# Substitutions in a minibinder against a Photobacterium GrpB family protein

Target, a GrpB family protein from Photobacterium: MSEKGKRIIEVVDYDPYWPEQFQVEAKNIKQQIKPLSIKLYHIGSTSVPGLAAKPTIDILAEVSDMNSFVQVAHKLAAADYVAKGENGISGRRYFEKGGVRHICHLHVFERGNSHIYRHLCFRDYLIAHPDIASEYGLLKKRNAKSCNNNIDAYCQDKNDFVKNIESLAIKWGMKVNV

Starting minibinder: QESPSEAYRRREREIYRMVREEIERNGPPSPRAAMRLLERVLERIADDDETAEIFFAALAALA

Predicted starting complex, target first:
């Protein structure tokens, strides 16, 4: 969620394919930076089964030494990751894949960084509390619908909008000249 | 002036404070109470995923 164009990414129901997407991306990342050893975790809302989310796969990478990672980080361009530096969090190296589609975000931290535990706590807490995760998913959907007000509906296909109104008028038993 | 990292840590402290006060006053929140508190946090701090992630990490740590 970093560019103005990210408004084209909406909250969707949990997709059981998301863990496989993570595995595919994790394999690709490891391939590009060999022989550097790296631990990869699926994090964020797409890592919580059943949780509605924006379909961006968040990956946390734990490295034993950030300087060693930085020297090979350029190799991730071959997997279409674009380096964004720290991007507001000291001690992070942040990467985006997919441009305005935000397919994947990579967060690299050195072992011992408190952000590693924060991301894993978020994931593990919601996995352990599915009723809270369900309520959080509903909140995200309601907030997305509120932002997708009449302006967004109006800006889509006017023909579909007009047809829907005509259908409702017919069902309501109205004699309309629309 | 405040750097982005200082802004992040200031937001983190405020979110932890809000969660701590809720738990001290009312005990660990029910799912609906947690969502009402989260909505206040998003309104006061920022309506983004990072804020929500900090909020749930705070719940995990303090509840």
């Amino acid at each position: 969620m970093s560019e103005k164009g990210k408004r084209i990414i909406e909250v969707v129901d949990y997709d059981p394919y998301w863990p496989e997407q993570f595995q595919v991306e994790a394999k690709n990342i490891k391939q590009q930076i060999k022989p550097l050893s790296i631990k990869l975790y699926h994090i964020g809302s797409t890592s919580v089964p059943g949780l509605a989310a924006k379909p961006t796969i968040d990956i946390l990478a734990e490295v034993s030494d950030m300087n060693s990672f930085v020297q090979v980080a350029h190799k991730l361009a071959a997997a279409d990751y674009v380096a964004k530096g720290e991007n507001g969090i000291s001690g992070r190296r942040y990467f985006e894949k997919g441009g305005v589609r935000h397919i994947c975000h990579l967060h690299v931290f050195e072992r011992g960084n408190s952000h590693i535990y924060r991301h894993l706590c978020f994931r593990d807490y919601l996995i352990a509390h599915p009723d809270i995760a369900s309520e959080y998913g509903l909140l995200k959907k309601r907030n997305a619908k509120s932002c997708n007000n009449n302006i967004d509906a109006y800006c889509q296909d006017k023909n579909d909008f007009v047809k829907n109104i005509e259908s409702l008028a017919i069902k309501w038993g109205m004699k309309v000249n629309v | 002036q405040e750097s982005p990292s200082e802004a992040y840590r200031r937001r983190e402290r405020e979110i932890y404070r809000m969660v701590r006060e809720e738990i001290e006053r009312n005990g660990p929140p029910s799912p609906r109470a947690a969502m009402r508190l989260l909505e206040r946090v998003l309104e006061r701090i920022a309506d983004d995923d990072e804020t929500a992630e900090i909020f749930f990490a705070a719940l995990a740590a303090l509840a």

All structures and effects reported here were predicted rather than measured, and real binding may differ.

## 1. E39A and E53K

The first variant combined E39A and E53K and was expected to reduce affinity relative to the starting design, which remained the reference. Binder E39, in helix 2, had rested against target L139, and binder E53, in helix 3, against target F122. The variant could not be placed reliably on the target. Shortening one side chain and reversing the charge of the other could each have contributed.

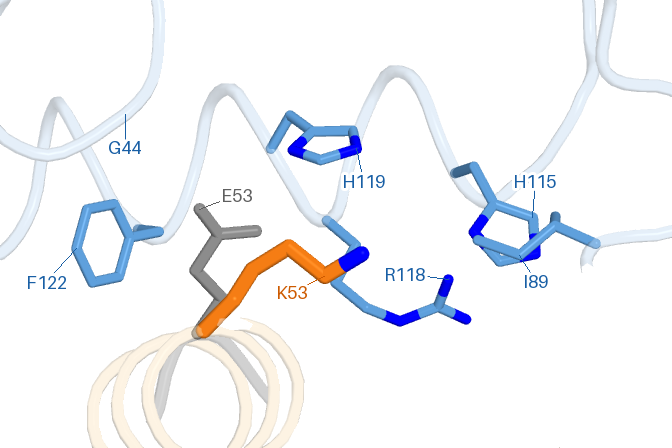
E53K, with the old side chain in gray, the new one in orange, and target residues including R118, H119 and F122 in blue. Only one of the repeated predictions is pictured each time, with dashes for its possible hydrogen bonds; a bond that most other predictions lack is treated as absent in the text.

## 2. Y8F

Y8F, in binder helix 1, was computed to be favorable and became the reference. The tyrosine had packed against target I89 and H115 and formed a hydrogen bond with target R118. Phenylalanine kept that packing and lay against R118 as well. The site therefore appeared to value the aromatic ring, with no need for the hydroxyl.

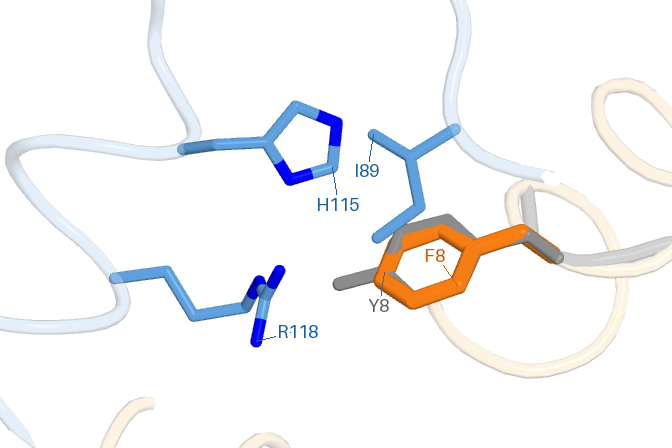
Y8F with target I89, H115 and R118.

## 3. R44H and A52K

Together, R44H and A52K were expected to reduce affinity sharply, and neither was kept. Binder R44, in helix 2, had no consistent contact with the target, whereas A52, in helix 3, sat against target Y136. No dependable binding pose emerged. A long, charged lysine may have fitted poorly where a methyl group had met the aromatic ring, although the histidine could not be excluded as a cause.

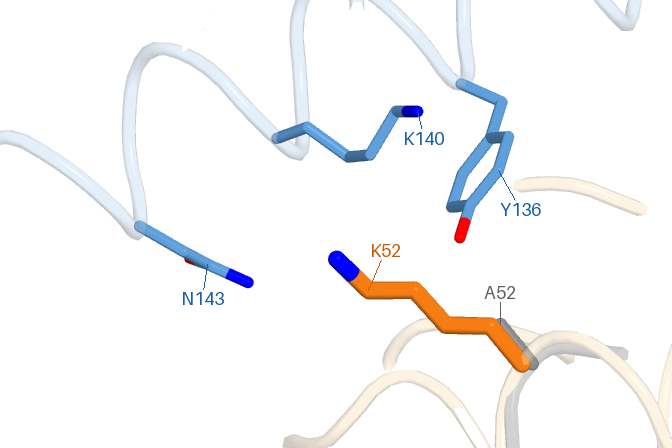
A52K with target Y136, K140 and N143.

## 4. A57R

A57R was computed to be strongly unfavorable and was not adopted. The alanine, in binder helix 3, had touched target R118. The substitution added bulk and positive charge, but the variant's position on the target was too uncertain for contacts to explain the result.

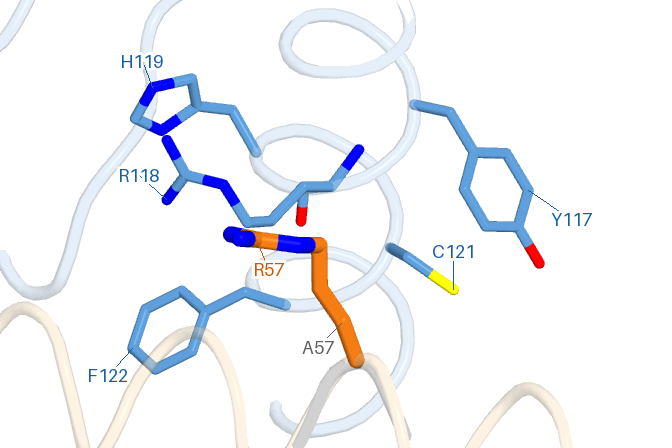
A57R with target Y117, R118, C121 and F122.

## 5. E39L and E53Y

The pair E39L and E53Y was expected to reduce affinity, so the reference stood. In that reference, binder E39 packed against target L139 and formed a salt bridge with target R142, while binder E53 lay against target F122. Leucine and tyrosine might have suited those nonpolar neighbors, yet no reliable complex was predicted. Losing the salt bridge was one plausible cost, though the substitutions could not be judged separately.

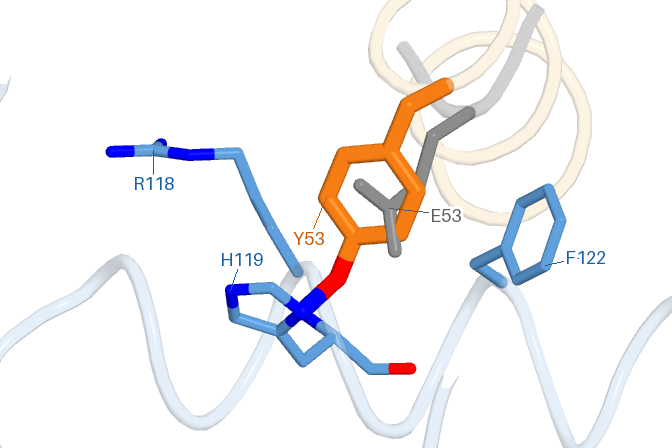
E53Y with target R118, H119 and F122.

## 6. R32H

R32H, in binder helix 2, was computed to be unfavorable and was dropped. The arginine had made no persistent target contact, and the histidine only grazed target E135, but the binder shifted. Binder L42 gained packing on target L139, D47 on target N143, and D49 gained a hydrogen bond to target S45. Meanwhile, binder F8, P31 and F56 lost contact with target R118, D131 and Y136, respectively. The cost may have come from this rearrangement.

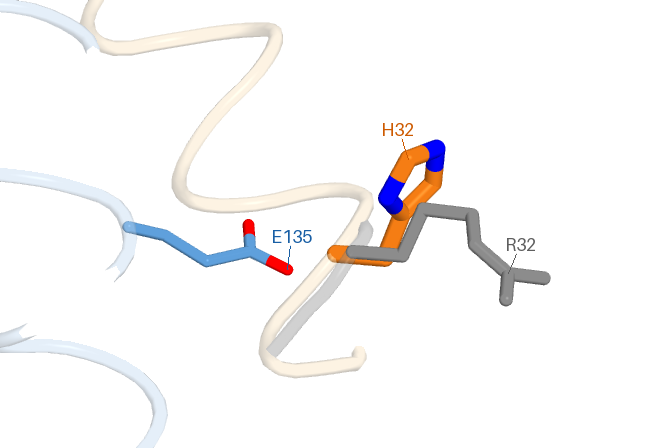
R32H with target E135.

## 7. E53D

Shortening binder E53 through E53D was expected to reduce affinity greatly, and the glutamate was retained. It had packed against target F122, whereas the aspartate variant had no well-defined pose. Because both residues are acidic, charge alone was evidently insufficient. The extra methylene of glutamate probably supplied necessary reach or packing.

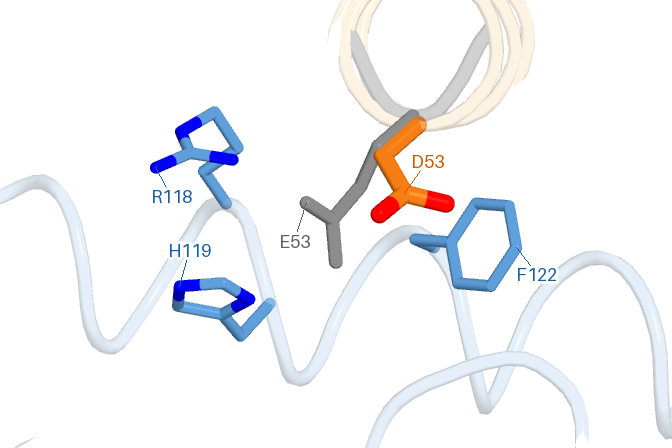
E53D with target R118, H119 and F122.

## 8. A34L

A34L was expected to enhance affinity and was carried forward alongside Y8F. The alanine, in binder helix 2, had not engaged the target consistently, but leucine reached target I132. The pose shifted, separating binder P31 from target D131 and binder M35 from target Y136. The new hydrophobic contact between branched side chains apparently outweighed those losses.

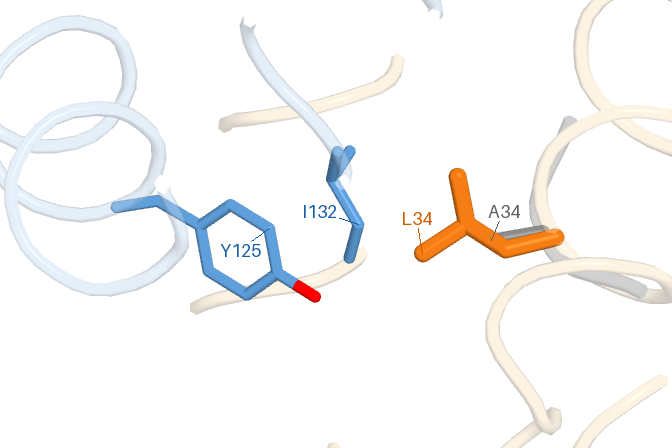
A34L with target Y125 and I132.

## 9. E43A

E43A was computed to be essentially neutral, and the reference was left unchanged. Neither glutamate nor alanine at this position in binder helix 2 made a lasting target contact. Although the pose moved, the result was consistent with a side chain that contributed little to the interface.

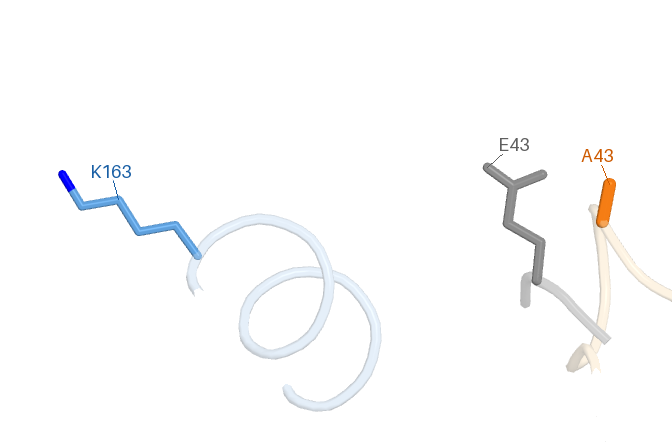
E43A with target K163.

## 10. F56L

A large reduction in affinity was expected for F56L, which was rejected. Binder F56, in helix 3, had nestled among target F122, Y125, L126 and I132. With leucine, the binder could no longer be positioned with confidence. Leucine is hydrophobic but smaller and not planar, so it probably filled this partly aromatic patch less well than the ring did.

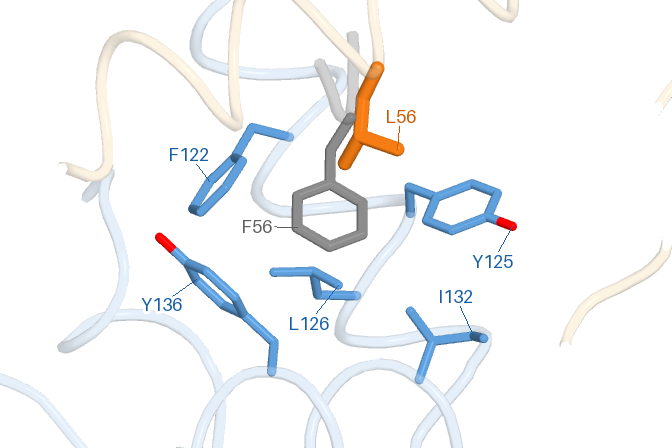
F56L with target F122, Y125, L126, I132 and Y136.

## 11. E39F

E39F was computed to be highly unfavorable and was not retained. Binder E39 had combined packing on target L139 with a salt bridge to target R142. Phenylalanine could not form the bridge and made only marginal contact with L139. The binder also moved, losing the hydrogen bond from its D47 to target N143 and a salt bridge from its E53 to target R118. This single substitution supported a need for glutamate at position 39, in keeping with variants 1 and 5.

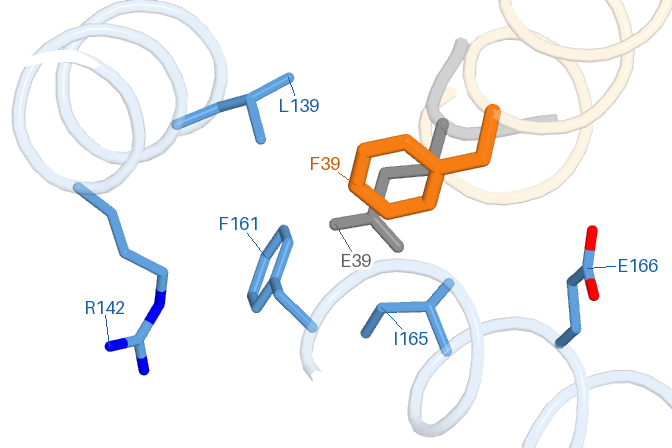
E39F with target L139, R142 and F161.

## 12. P4S and I54Y

The variant carrying P4S and I54Y was expected to reduce affinity substantially and was set aside. In binder helix 1, P4 had packed against target G88, while serine merely brushed target S90. In helix 3, tyrosine turned the faint contact of I54 with target R118 into fuller packing. However, the pose shifted, binder F8 lost R118, and binder S5 lost its hydrogen bond to the backbone of S90. Either substitution could have unsettled helix 1, the serine by removing a rigid proline or the tyrosine by competing for R118.

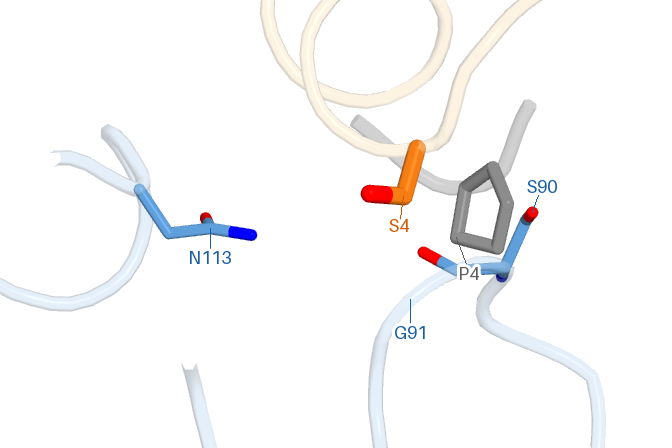
P4S with target S90, G91 and N113.

## 13. A57R

Introduced into the reference that now contained A34L, A57R was expected to enhance affinity, and it was adopted. Arginine preserved the alanine's contact with target R118 and extended to target Y117. Binder L42 gained packing on target L139 and binder E53 on R118, while the hydrogen bond from binder S5 to the target S90 backbone was lost.

The same substitution had been strongly unfavorable in variant 4, whose sequence differed only at position 34. The pose associated with L34 may have accommodated the long side chain, so the predicted benefit was specific to this background.

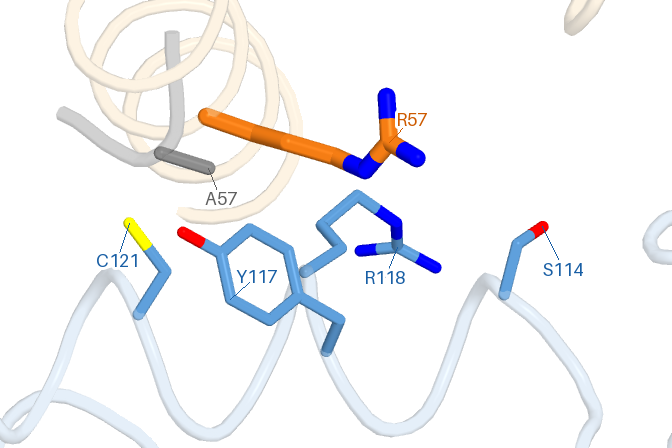
A57R with target S114, Y117, R118 and C121.

## 14. E53Q

E53Q was computed to be very unfavorable, leaving the reference in place. By this stage, binder E53 packed against target R118 and F122, formed a salt bridge with R118 and hydrogen-bonded to target H119. Glutamine offered similar length without the charge, and gave no trustworthy pose. Taken with E53D, this suggested that the site required both the reach and the negative charge of glutamate.

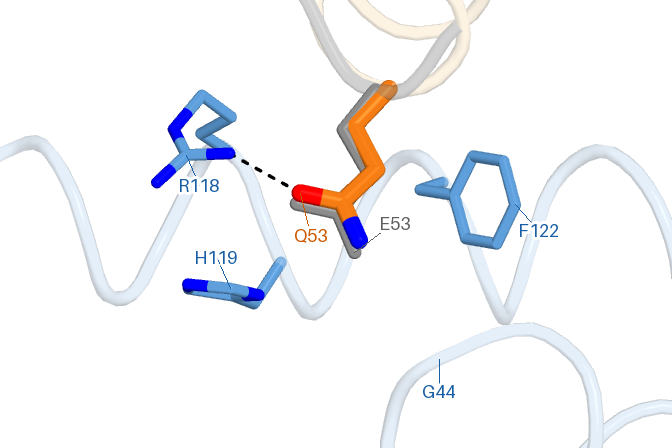
E53Q with target R118, H119 and F122.

## 15. R57T and A60V

R57T and A60V, both in binder helix 3, were jointly computed to be favorable and entered the reference. Threonine kept the arginine's contact with target Y117 but gave up target R118. Alanine 60 had only skimmed target C121, whereas valine packed against both C121 and target Y125. Binder L34 also regained steady packing on target I132. Better filling by valine and removal of a positive charge near R118 were both plausible benefits, but neither substitution was examined alone.

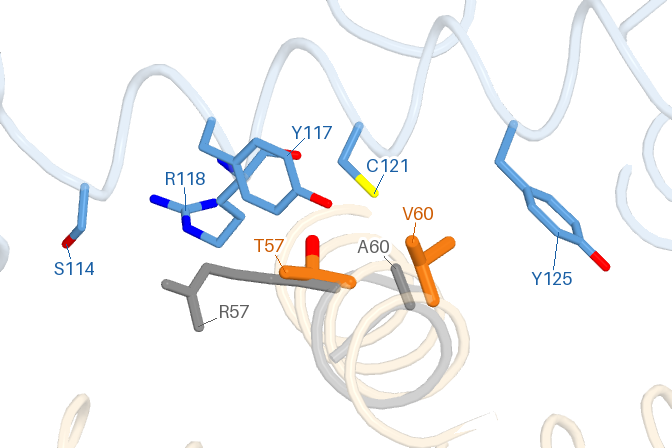
R57T and A60V with target Y117, R118, C121 and Y125.

## 16. D49R

D49R was expected to reduce affinity severely and was discarded. Binder D49, in helix 3, had formed hydrogen bonds with target S45 and Y136 and a salt bridge with target K140. The arginine variant lacked a credible placement. A bulky, positive side chain probably could not reproduce those hydrogen bonds and would tend to repel K140.

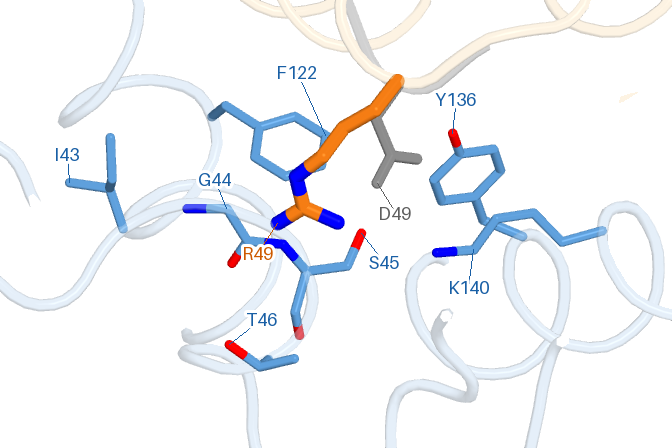
D49R with target S45, Y136 and K140.

## 17. F8Q

F8Q was computed to be markedly unfavorable, so phenylalanine stayed. The ring at binder position 8 had covered target I89, H115 and R118, while glutamine retained only a glancing contact with R118. Binder E12 gained a salt bridge to R118, but the bridges from binder E53 to R118 and from binder E39 to target R142 disappeared. The aromatic ring thus seemed to steady the wider interface in a way that a flexible, polar side chain could not.

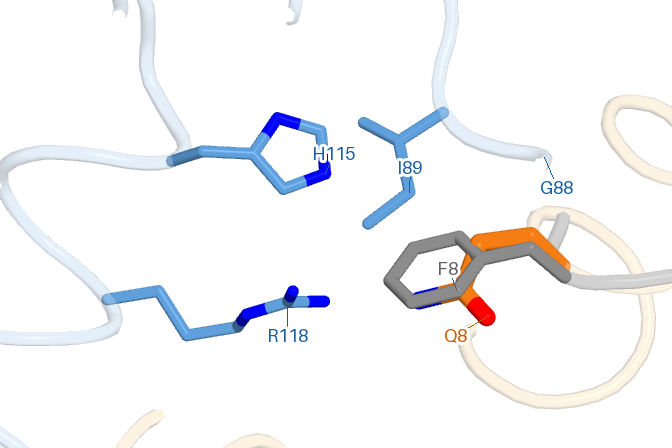
F8Q with target G88, I89, H115 and R118.

## 18. M35K

M35K, in binder helix 2, was expected to reduce affinity by a wide margin and was not kept. Methionine had packed against target E135. Lysine formed a salt bridge with that residue, but also brought its positive charge close to target R142, and the pose shifted. Repulsion and lost nonpolar packing probably outweighed the new ion pair.

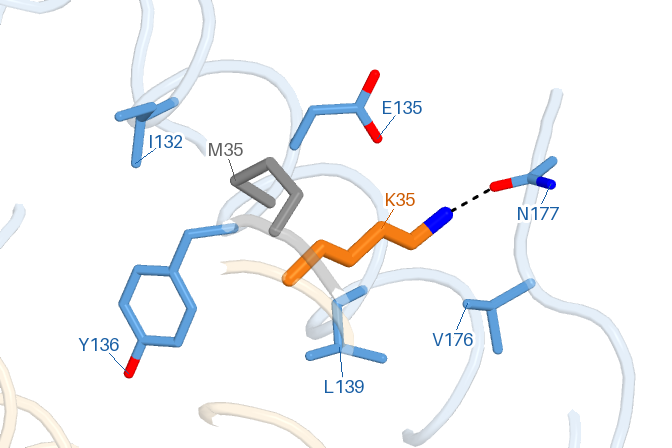
M35K with target E135, Y136 and L139.

## Final design and the target's preferences

The best design was variant 15, which differed from the start by Y8F, A34L, A57T and A60V. It was expected to enhance affinity greatly over the starting design, and its interface was predicted with confidence.

Final sequence: QESPSEAFRRREREIYRMVREEIERNGPPSPRALMRLLERVLERIADDDETAEIFFTALVALA

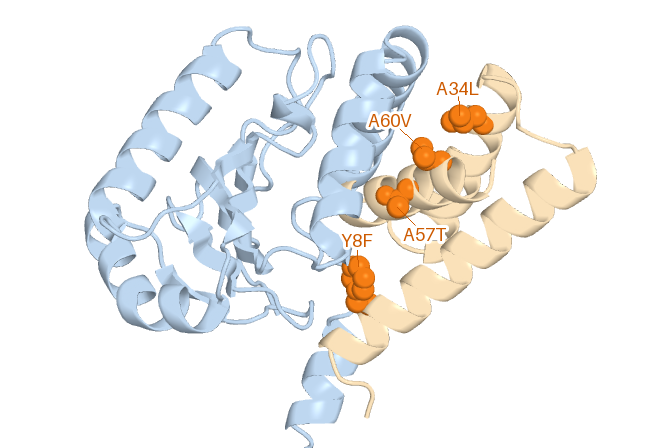
The final complex, with the target in pale blue, the binder in pale orange and side chains that differ from the start as orange spheres.

The predictions favored aromatic rings at binder position 8, against target I89, H115 and R118, and at position 56, against target F122, Y125, L126 and I132. Around these, they favored leucine at 34 against target I132, and threonine at 57 together with valine at 60 along target Y117, C121 and Y125. Binder L38, L42 and L59 supplied further hydrophobic packing, but were never varied.

The predictions also favored acidic residues facing the target's basic side chains: binder E39 at target R142, D49 at target K140, and E53 at target R118. Position 53 was especially exacting, tolerating neither a shorter acid nor a neutral amide.

The changes to avoid, on these predictions, were removing those acids, replacing either ring with a smaller or polar side chain, and placing positive charge at binder positions 35 or 49, and possibly 52. Arginine at 57 depended on its background. Added contacts did not by themselves raise predicted affinity, and the favored designs preserved both the aromatic packing and the acidic side chains.